The target is an HPt domain-containing protein from Alphaproteobacteria.

Target sequence: MADPMLAFMSEPLVDSKRIAALQGVMKPDALHRTIDAFRTAIDDRAAEIEAAMATGQHTDAVRLSHSIKGVSVNFGASRLGAISSRMEALLNDGDIDTAATLVEGLVEISEQTAAALKQVQDELGSG

Starting nanobody, numbered sequentially along the chain: QVQLQESGGGLVQPGGSLRLSCAASGTIFGLIYMGWYRQAPGKERELVASILYDIATKYAESVEGRFTISRDNVKNTLYLQMNSLKPEDTAMYYCRDEVSDSWGQGTQVTVSS

Co-folded model of the target and the binder:
Amino acid sequence: MADPMLAFMSEPLVDSKRIAALQGVMKPDALHRTIDAFRTAIDDRAAEIEAAMATGQHTDAVRLSHSIKGVSVNFGASRLGAISSRMEALLNDGDIDTAATLVEGLVEISEQTAAALKQVQDELGSG
Amino acid sequence: QVQLQESGGGLVQPGGSLRLSCAASGTIFGLIYMGWYRQAPGKERELVASILYDIATKYAESVEGRFTISRDNVKNTLYLQMNSLKPEDTAMYYCRDEVSDSWGQGTQVTVSS
Repeated sequence: MADPMLAFMSEPLVDSKRIAALQGVMKPDALHRTIDAFRTAIDDRAAEIEAAMATGQHTDAVRLSHSIKGVSVNFGASRLGAISSRMEALLNDGDIDTAATLVEGLVEISEQTAAALKQVQDELGSG
Repeated sequence: QVQLQESGGGLVQPGGSLRLSCAASGTIFGLIYMGWYRQAPGKERELVASILYDIATKYAESVEGRFTISRDNVKNTLYLQMNSLKPEDTAMYYCRDEVSDSWGQGTQVTVSS
């Protein structure tokens, strides 16, 4: 059986070119605060998607997936954006069963993204 | 360069409501991470509410349940709906773009009987 997560592995957890662009226009303290807020938000929203899927609240899962997709572009979180986009599309098409197979991966990618961003923050220094 | 223009402040009786607006222009990435802050006479400026895109909001404990932060991407405008206002909410209210660390000039909210 093909691993359904393989399609997302071609995307990086964090696009270094996007982070570099943010560094070029943001003060270091603002960048750290903004990344902190993003890391917390994606962890919380991924947990909410998991709960929504488990309880049949698919409209909420669509809204949450759309939101994660949108914000991920801004921080170069390309892998998280990709799986969130796929989740949204499947749910909008009514393919709940396939969408459910992605939930564990979405939570895992969200955690990995938050950790990768923390590592980026540590490498940037506190200023 | 980022410019932020607050409006909607004024004088209101305790228990009343106001809606503050912050019109933004020149934002680097739109309204990604925005906040409302306030400063009462003799006090430090404090966070009232913040919003990250449409996925996270945060409120000061003193305003939770009474204030609501929101944004309108089409109008590029940030809002603060303030209900059940109390005299201790009296302050100058500032909009902040957390990404660019830019501030508006503020709008005064006065709650008095």

All structures here are modeled, and the effects on binding are estimates that no experiment has tested.

Round 1. What does Ile55Trp do in the binder's CDR2?

Result: Computed binding goes down sharply. Ile55 nestles among target Ala41, Arg45, Ser67 and Val71, with a backbone hydrogen bond to Arg45. The tryptophan variant cannot be placed reliably, perhaps because its double ring overfills this pocket.

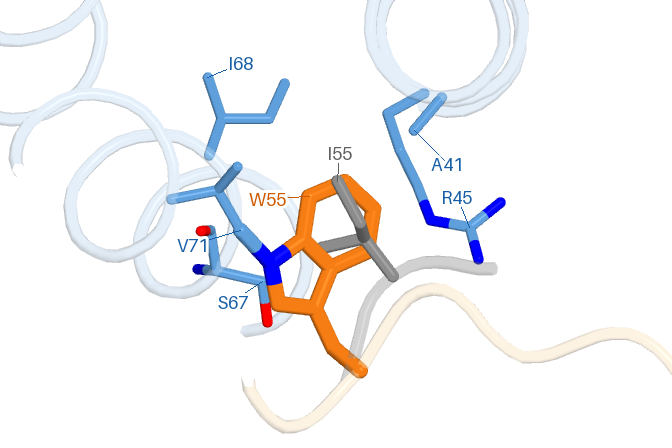
Ile55Trp near target Ala41, Arg45, Ser67 and Val71, with the old side chain gray, the new one orange and target residues blue. These views use one predicted model apiece and draw its polar contacts as dashes; the text follows the consensus of the predictions, so the two can differ.

Round 2. How does Ile55Val + Asp101Trp fare?

Result: The pair is predicted to be very damaging, and no dependable pose emerges. Valine shortens the pocket side chain, while tryptophan removes CDR3's salt bridge to target Lys27. Either could be responsible.

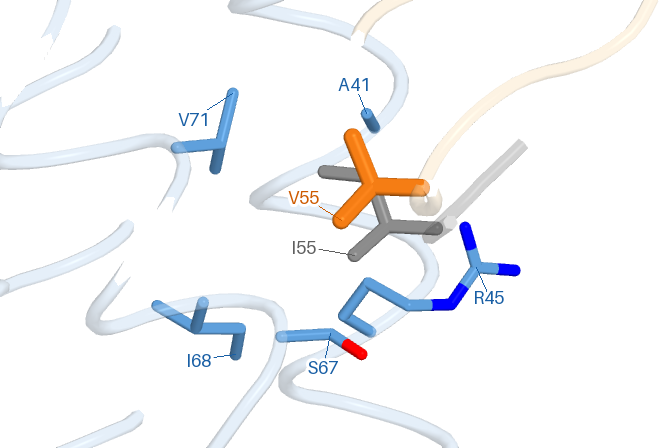
Ile55Val near target Ala41, Arg45, Ser67 and Val71.

Round 3. What follows from Tyr33Ile in CDR1?

Result: Computed binding goes down. Tyrosine lies against target Thr34 and Ala37, whereas isoleucine reaches only Thr34, and binder Glu98 loses its salt bridge to target Arg33. A branched, nonpolar side chain may suit this partly polar surface poorly.

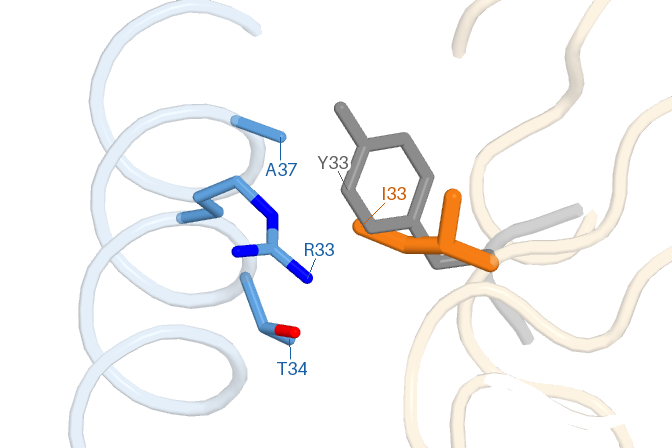
Tyr33Ile with target Arg33, Thr34 and Ala37.

Round 4. What about Glu98Tyr in CDR3?

Result: This swap is predicted to be damaging. Glutamate pairs with target Arg33, while tyrosine only grazes target Ala30. New contact between binder Phe29 and target Ala21 apparently cannot replace the charge pair.

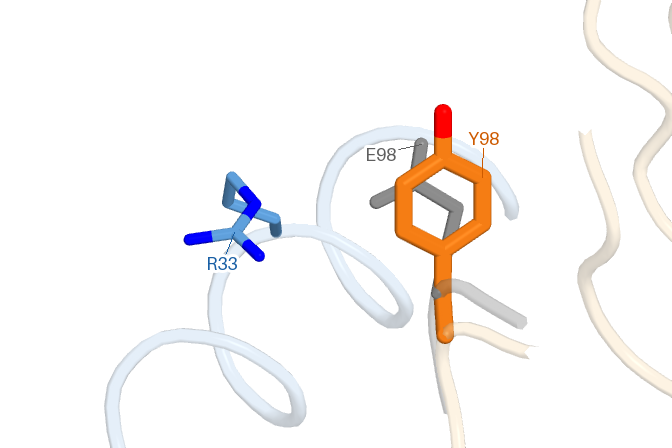
Glu98Tyr beside target Arg33.

Round 5. How does CDR2 respond to Asp54Thr?

Result: Computed binding goes down. Both residues hydrogen-bond to target Ser67, but only aspartate also rests against it. Keeping the bond seems insufficient without aspartate's fit or charge.

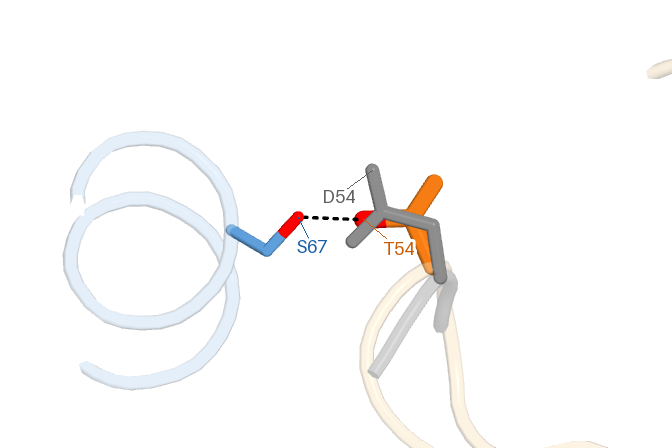
Asp54Thr beside target Ser67.

Round 6. What happens with Ile32Leu + Ile55Leu?

Result: Computed binding goes up, and both swaps enter the running best. In CDR1, Leu32 keeps target Asn74 but lets go of Phe75. Leu55 retains isoleucine's contacts and adds target Ile68. Leucine branches farther from the backbone and may fill the pocket better, though neither swap is tested alone.

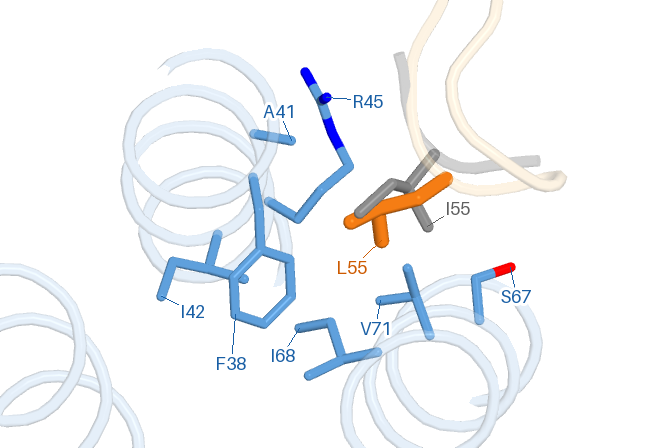
Ile55Leu among target Phe38, Ala41, Arg45, Ser67, Ile68 and Val71.

Round 7. Where does Tyr33Arg + Val99Pro lead?

Result: The prediction is severely damaging, with no trustworthy placement. The swaps remove tyrosine's contacts with target Thr34 and Ala37 and valine's with Met26. Arginine may repel target Arg33, and proline may distort CDR3, but their effects cannot be separated.

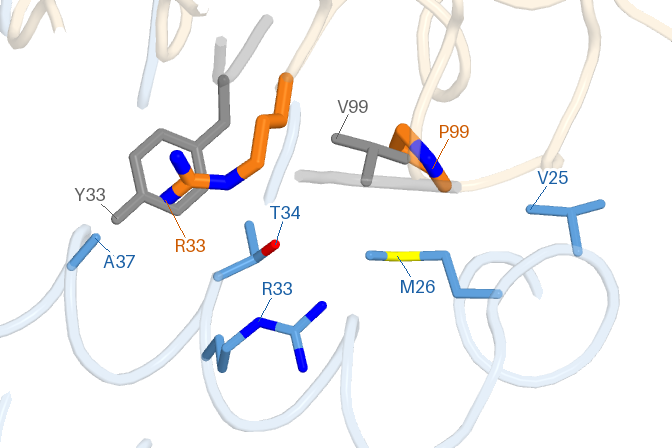
Tyr33Arg + Val99Pro near target Met26, Arg33, Thr34 and Ala37.

Round 8. What is the effect of Ala56Gln + Ser100Tyr?

Result: Computed binding goes down steeply. Ala56 only skims target Ala41 and Arg45, whereas glutamine presses against Ala41 and hydrogen-bonds to Asp44. Binder position 100 trades a faint touch on target Lys27 for one on Val25. These contacts do not explain the loss.

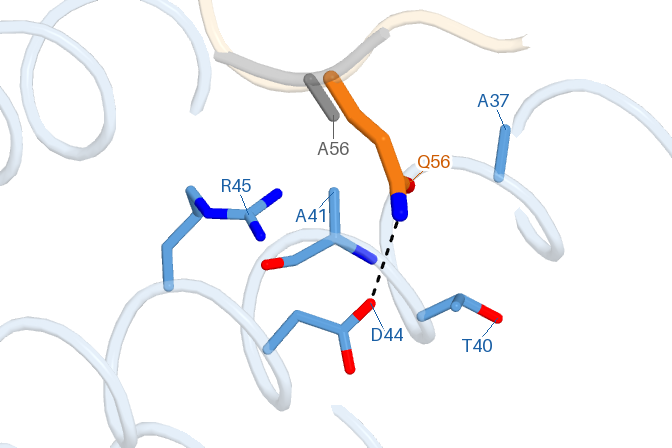
Ala56Gln near target Ala41, Asp44 and Arg45.

Round 9. How does Tyr33His compare?

Result: It is predicted to be advantageous and joins the running best. Histidine gives up target Ala37, but lies against Arg33 and Thr34 and hydrogen-bonds to Thr34. Its compact polar ring probably supplies both packing and a well-placed bonding partner, a combination absent with tyrosine or isoleucine.

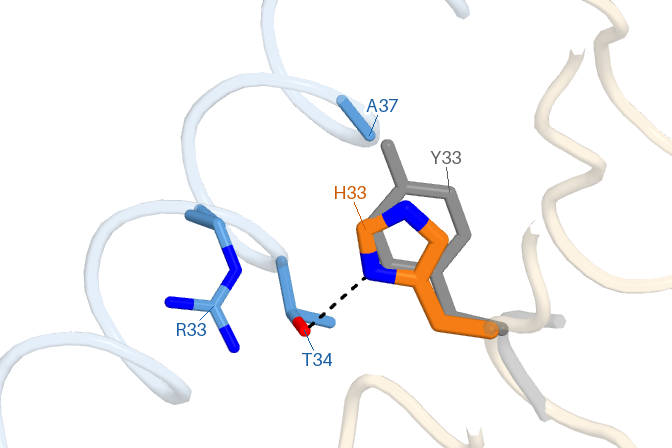
Tyr33His with target Arg33, Thr34 and Ala37.

Round 10. What does Phe29Asp do in CDR1?

Result: Computed binding goes down. In the running best, phenylalanine covers target Leu22 and Val25. Aspartate abandons them for a salt bridge to target Arg18, which seems worth less than shielding that hydrophobic patch.

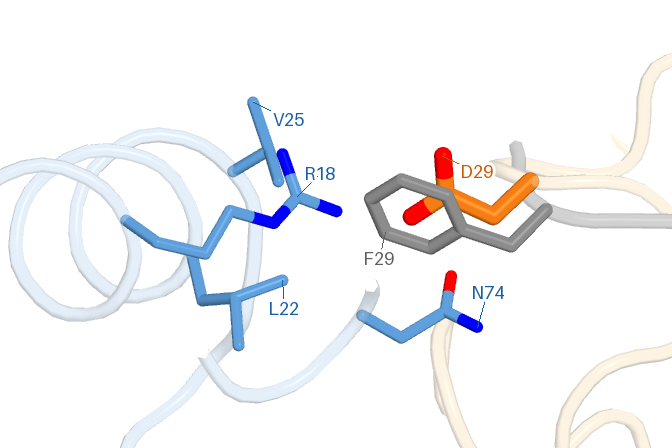
Phe29Asp near target Arg18, Leu22 and Val25.

Round 11. And Leu55Glu?

Result: This is predicted to be highly damaging, leaving the pose uncertain. Leucine now contacts target Phe38, Ala41, Arg45, Ser67, Ile68 and Val71. Despite the nearby arginine, burying a charge in this largely nonpolar pocket is probably costly.

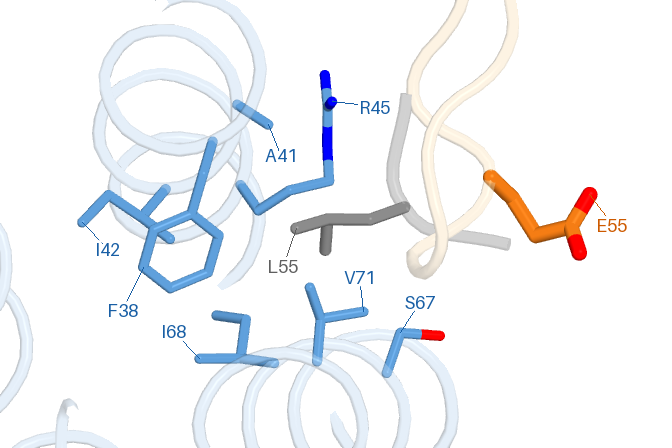
Leu55Glu laid onto the earlier design's pose, among target Phe38, Ala41, Arg45, Ile68 and Val71.

Round 12. What comes of Leu32Tyr + His33Tyr?

Result: Computed binding goes down markedly. Tyr32 spreads beyond target Asn74 to Thr34, Val71 and Phe75, while Tyr33 regains Ala37 but loses the hydrogen bond to Thr34. Elsewhere, binder Tyr53 gains target Gly70 and binder Phe29 leaves target Val25. Undoing round 9 likely contributes, and the neighboring tyrosines may also crowd the interface.

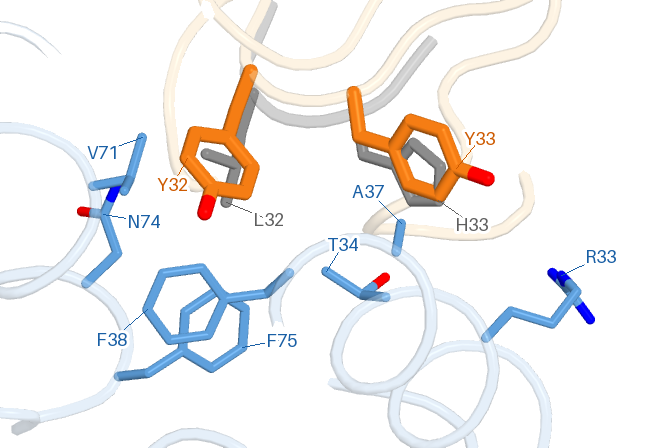
Leu32Tyr + His33Tyr near target Thr34, Ala37, Val71, Asn74 and Phe75.

Round 13. What does Val99Leu do in CDR3?

Result: The swap is predicted to be strongly damaging. Leucine keeps valine's contact with target Met26 and adds Thr34, while binder Tyr53 gains target Gly70. The contacts offer no explanation, though the loop may need valine's compact shape.

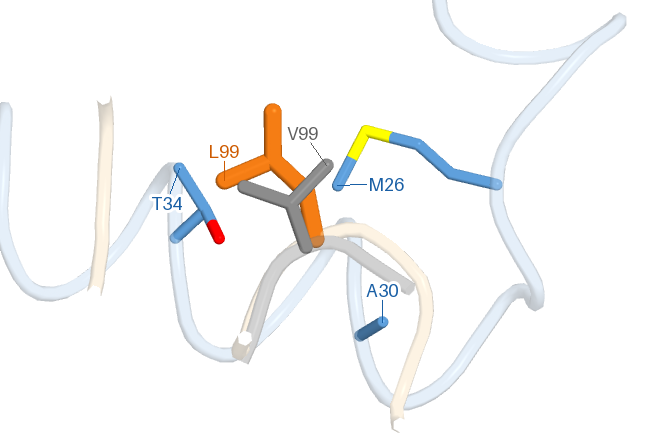
Val99Leu near target Met26, Ala30 and Thr34.

Round 14. How does Ala56Tyr fare?

Result: It is predicted to be tolerated, and the running best keeps alanine. Tyrosine turns a glancing contact into packing against target Thr40 and Ala41, but binder Asp54 loses its packing on target Ser67. The gain and loss may cancel.

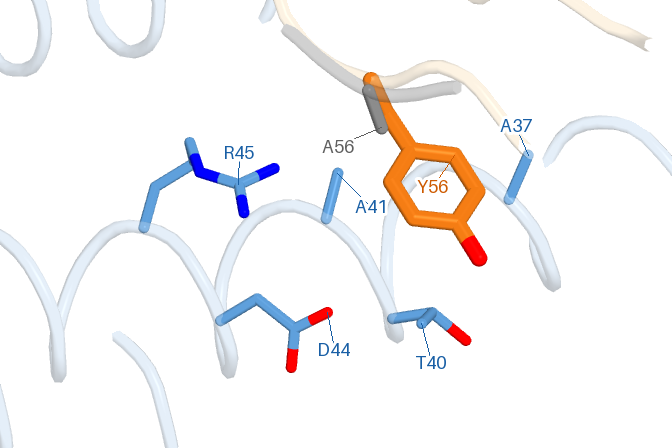
Ala56Tyr near target Thr40, Ala41 and Arg45.

Round 15. What follows from Tyr53Arg in CDR2?

Result: Computed binding goes up, so the running best takes on Arg53. Tyrosine rests on target Val71, whereas arginine lies along both Gly70 and Val71 and hydrogen-bonds to the Gly70 backbone. Binder Asp54 also gains a backbone hydrogen bond to target Ser67. Glycine leaves its backbone accessible, which plausibly suits a long, flexible hydrogen-bond donor.

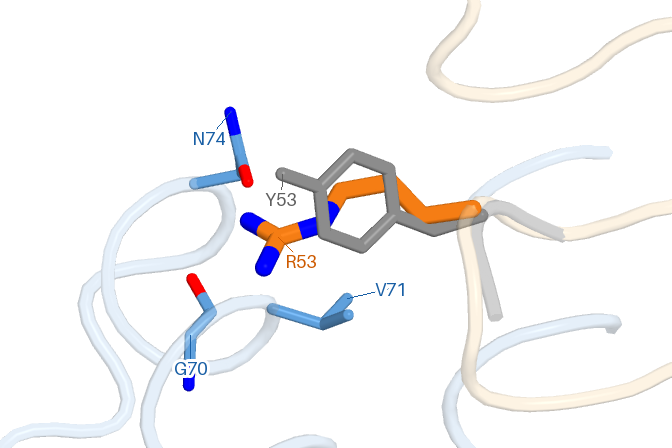
Tyr53Arg beside target Gly70, Val71 and Asn74.

Round 16. What about Asp101Gly?

Result: The predicted effect is damaging. Asp101 now forms its salt bridge with target Arg33, which glycine scarcely brushes. Losing the charge is the likely cost, perhaps along with a looser CDR3.

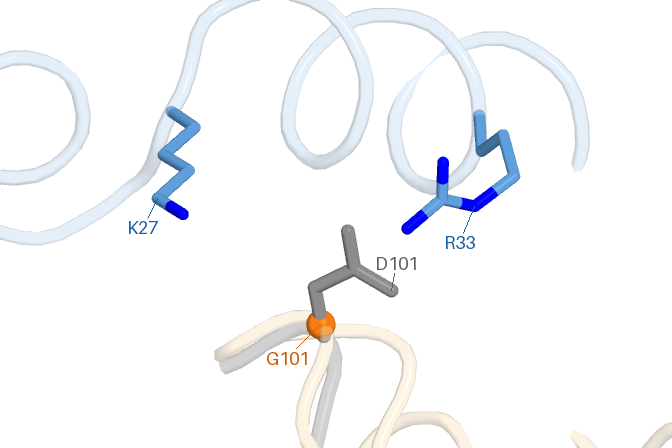
Asp101Gly near target Lys27 and Arg33.

Round 17. What happens with Arg96Ala in CDR3?

Result: Computed binding goes down. Binder Arg96 sits near the like-charged target Arg33, and alanine removes that repulsion without making any lasting contact. Binder Arg53 also leaves target Gly70 and hydrogen-bonds to Asn74. The cause is unclear, but a longer side chain at 96 may support the binder's loops.

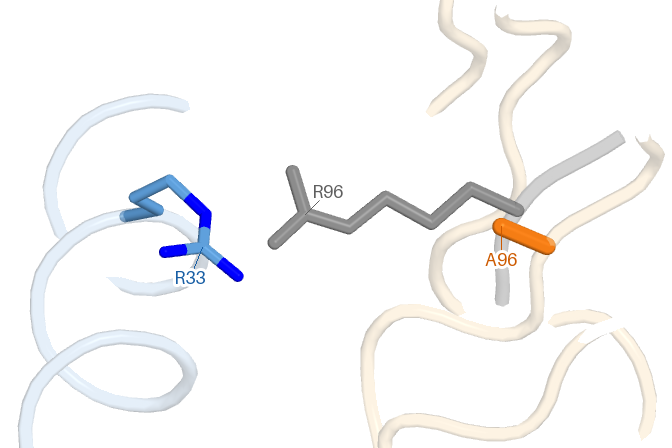
Arg96Ala near target Arg33.

Round 18. How does Leu52Tyr play out in CDR2?

Result: It is predicted to be severely damaging, and the binder finds no convincing position. Leucine fits against target Ala37, Phe38 and Val71, a nonpolar site that probably cannot accommodate a larger, hydroxyl-tipped ring.

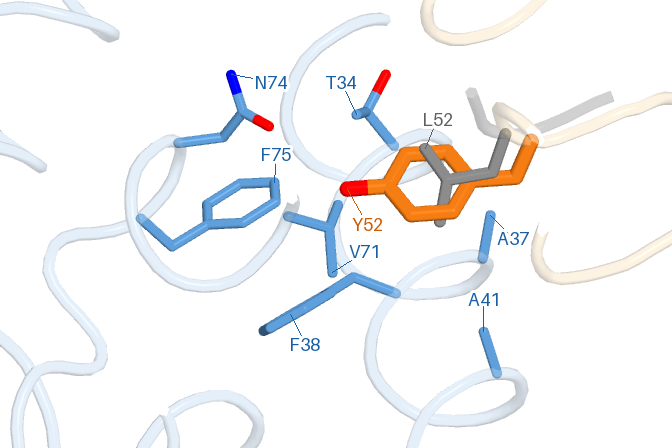
Leu52Tyr among target Ala37, Phe38 and Val71.

Round 19. What does Arg96Gln do?

Result: Computed binding is about level, and the running best keeps Arg96. Glutamine removes the like charge near target Arg33 and makes no persistent contact. Binder Asp101 gains packing and a salt bridge with target Lys27, while binder Arg53 loses target Gly70 and binder Asp54 loses its backbone bond to target Ser67. Since alanine also loses the Gly70 contacts, the Lys27 pairing or glutamine's length may account for the difference.

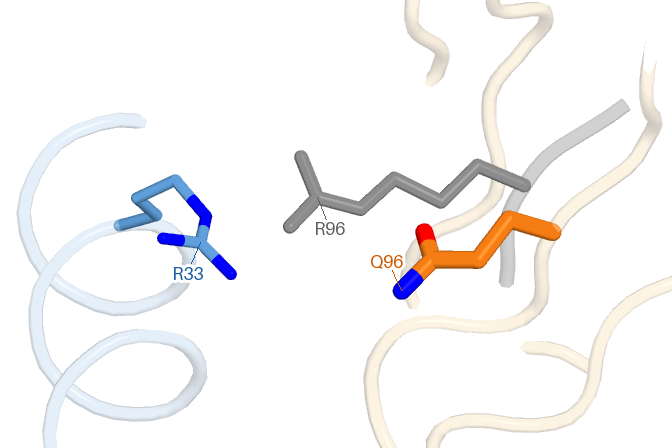
Arg96Gln near target Arg33.

The overall best comes from round 15 and carries Ile32Leu + Tyr33His + Tyr53Arg + Ile55Leu. Its computed binding is far above that of the starting design, and its interface is modeled with confidence.

Final sequence: QVQLQESGGGLVQPGGSLRLSCAASGTIFGLLHMGWYRQAPGKERELVASILRDLATKYAESVEGRFTISRDNVKNTLYLQMNSLKPEDTAMYYCRDEVSDSWGQGTQVTVSS

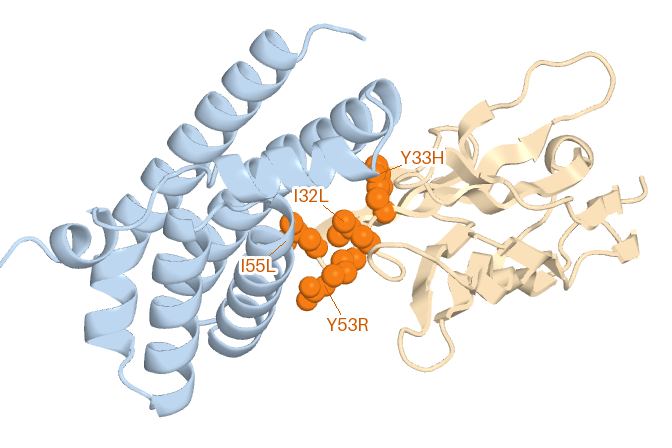
The final complex, with the target pale blue, the binder pale orange and side chains that differ from the start as orange spheres.

For this target, the predictions favor medium-sized aliphatic side chains at binder positions 52 and 55, where leucines cover target Ala37, Phe38, Ala41, Ile68 and Val71. On the patch formed by target Leu22, Val25 and Met26, they favor hydrophobic cover from binder Phe29 and Val99, joined by the untested Ile28. Binder Leu32 meets target Asn74, though its separate contribution is unknown.

Around these nonpolar contacts, the predictions favor specific polar partners: binder His33 for target Thr34, binder Arg53 for the target Gly70 backbone, binder Asp54 for target Ser67, and the acidic binder residues Glu98 and Asp101 for target Arg33. Binder position 56 accepts tyrosine and position 96 accepts glutamine, neither with a predicted gain.

The models argue against large rings at binder positions 52 and 55, an acid at 29 or 55, leucine at 99, alanine at 96, and removing the acids at 54, 98 or 101. Extra contacts alone are a poor guide, since several variants gain them while computed binding goes down.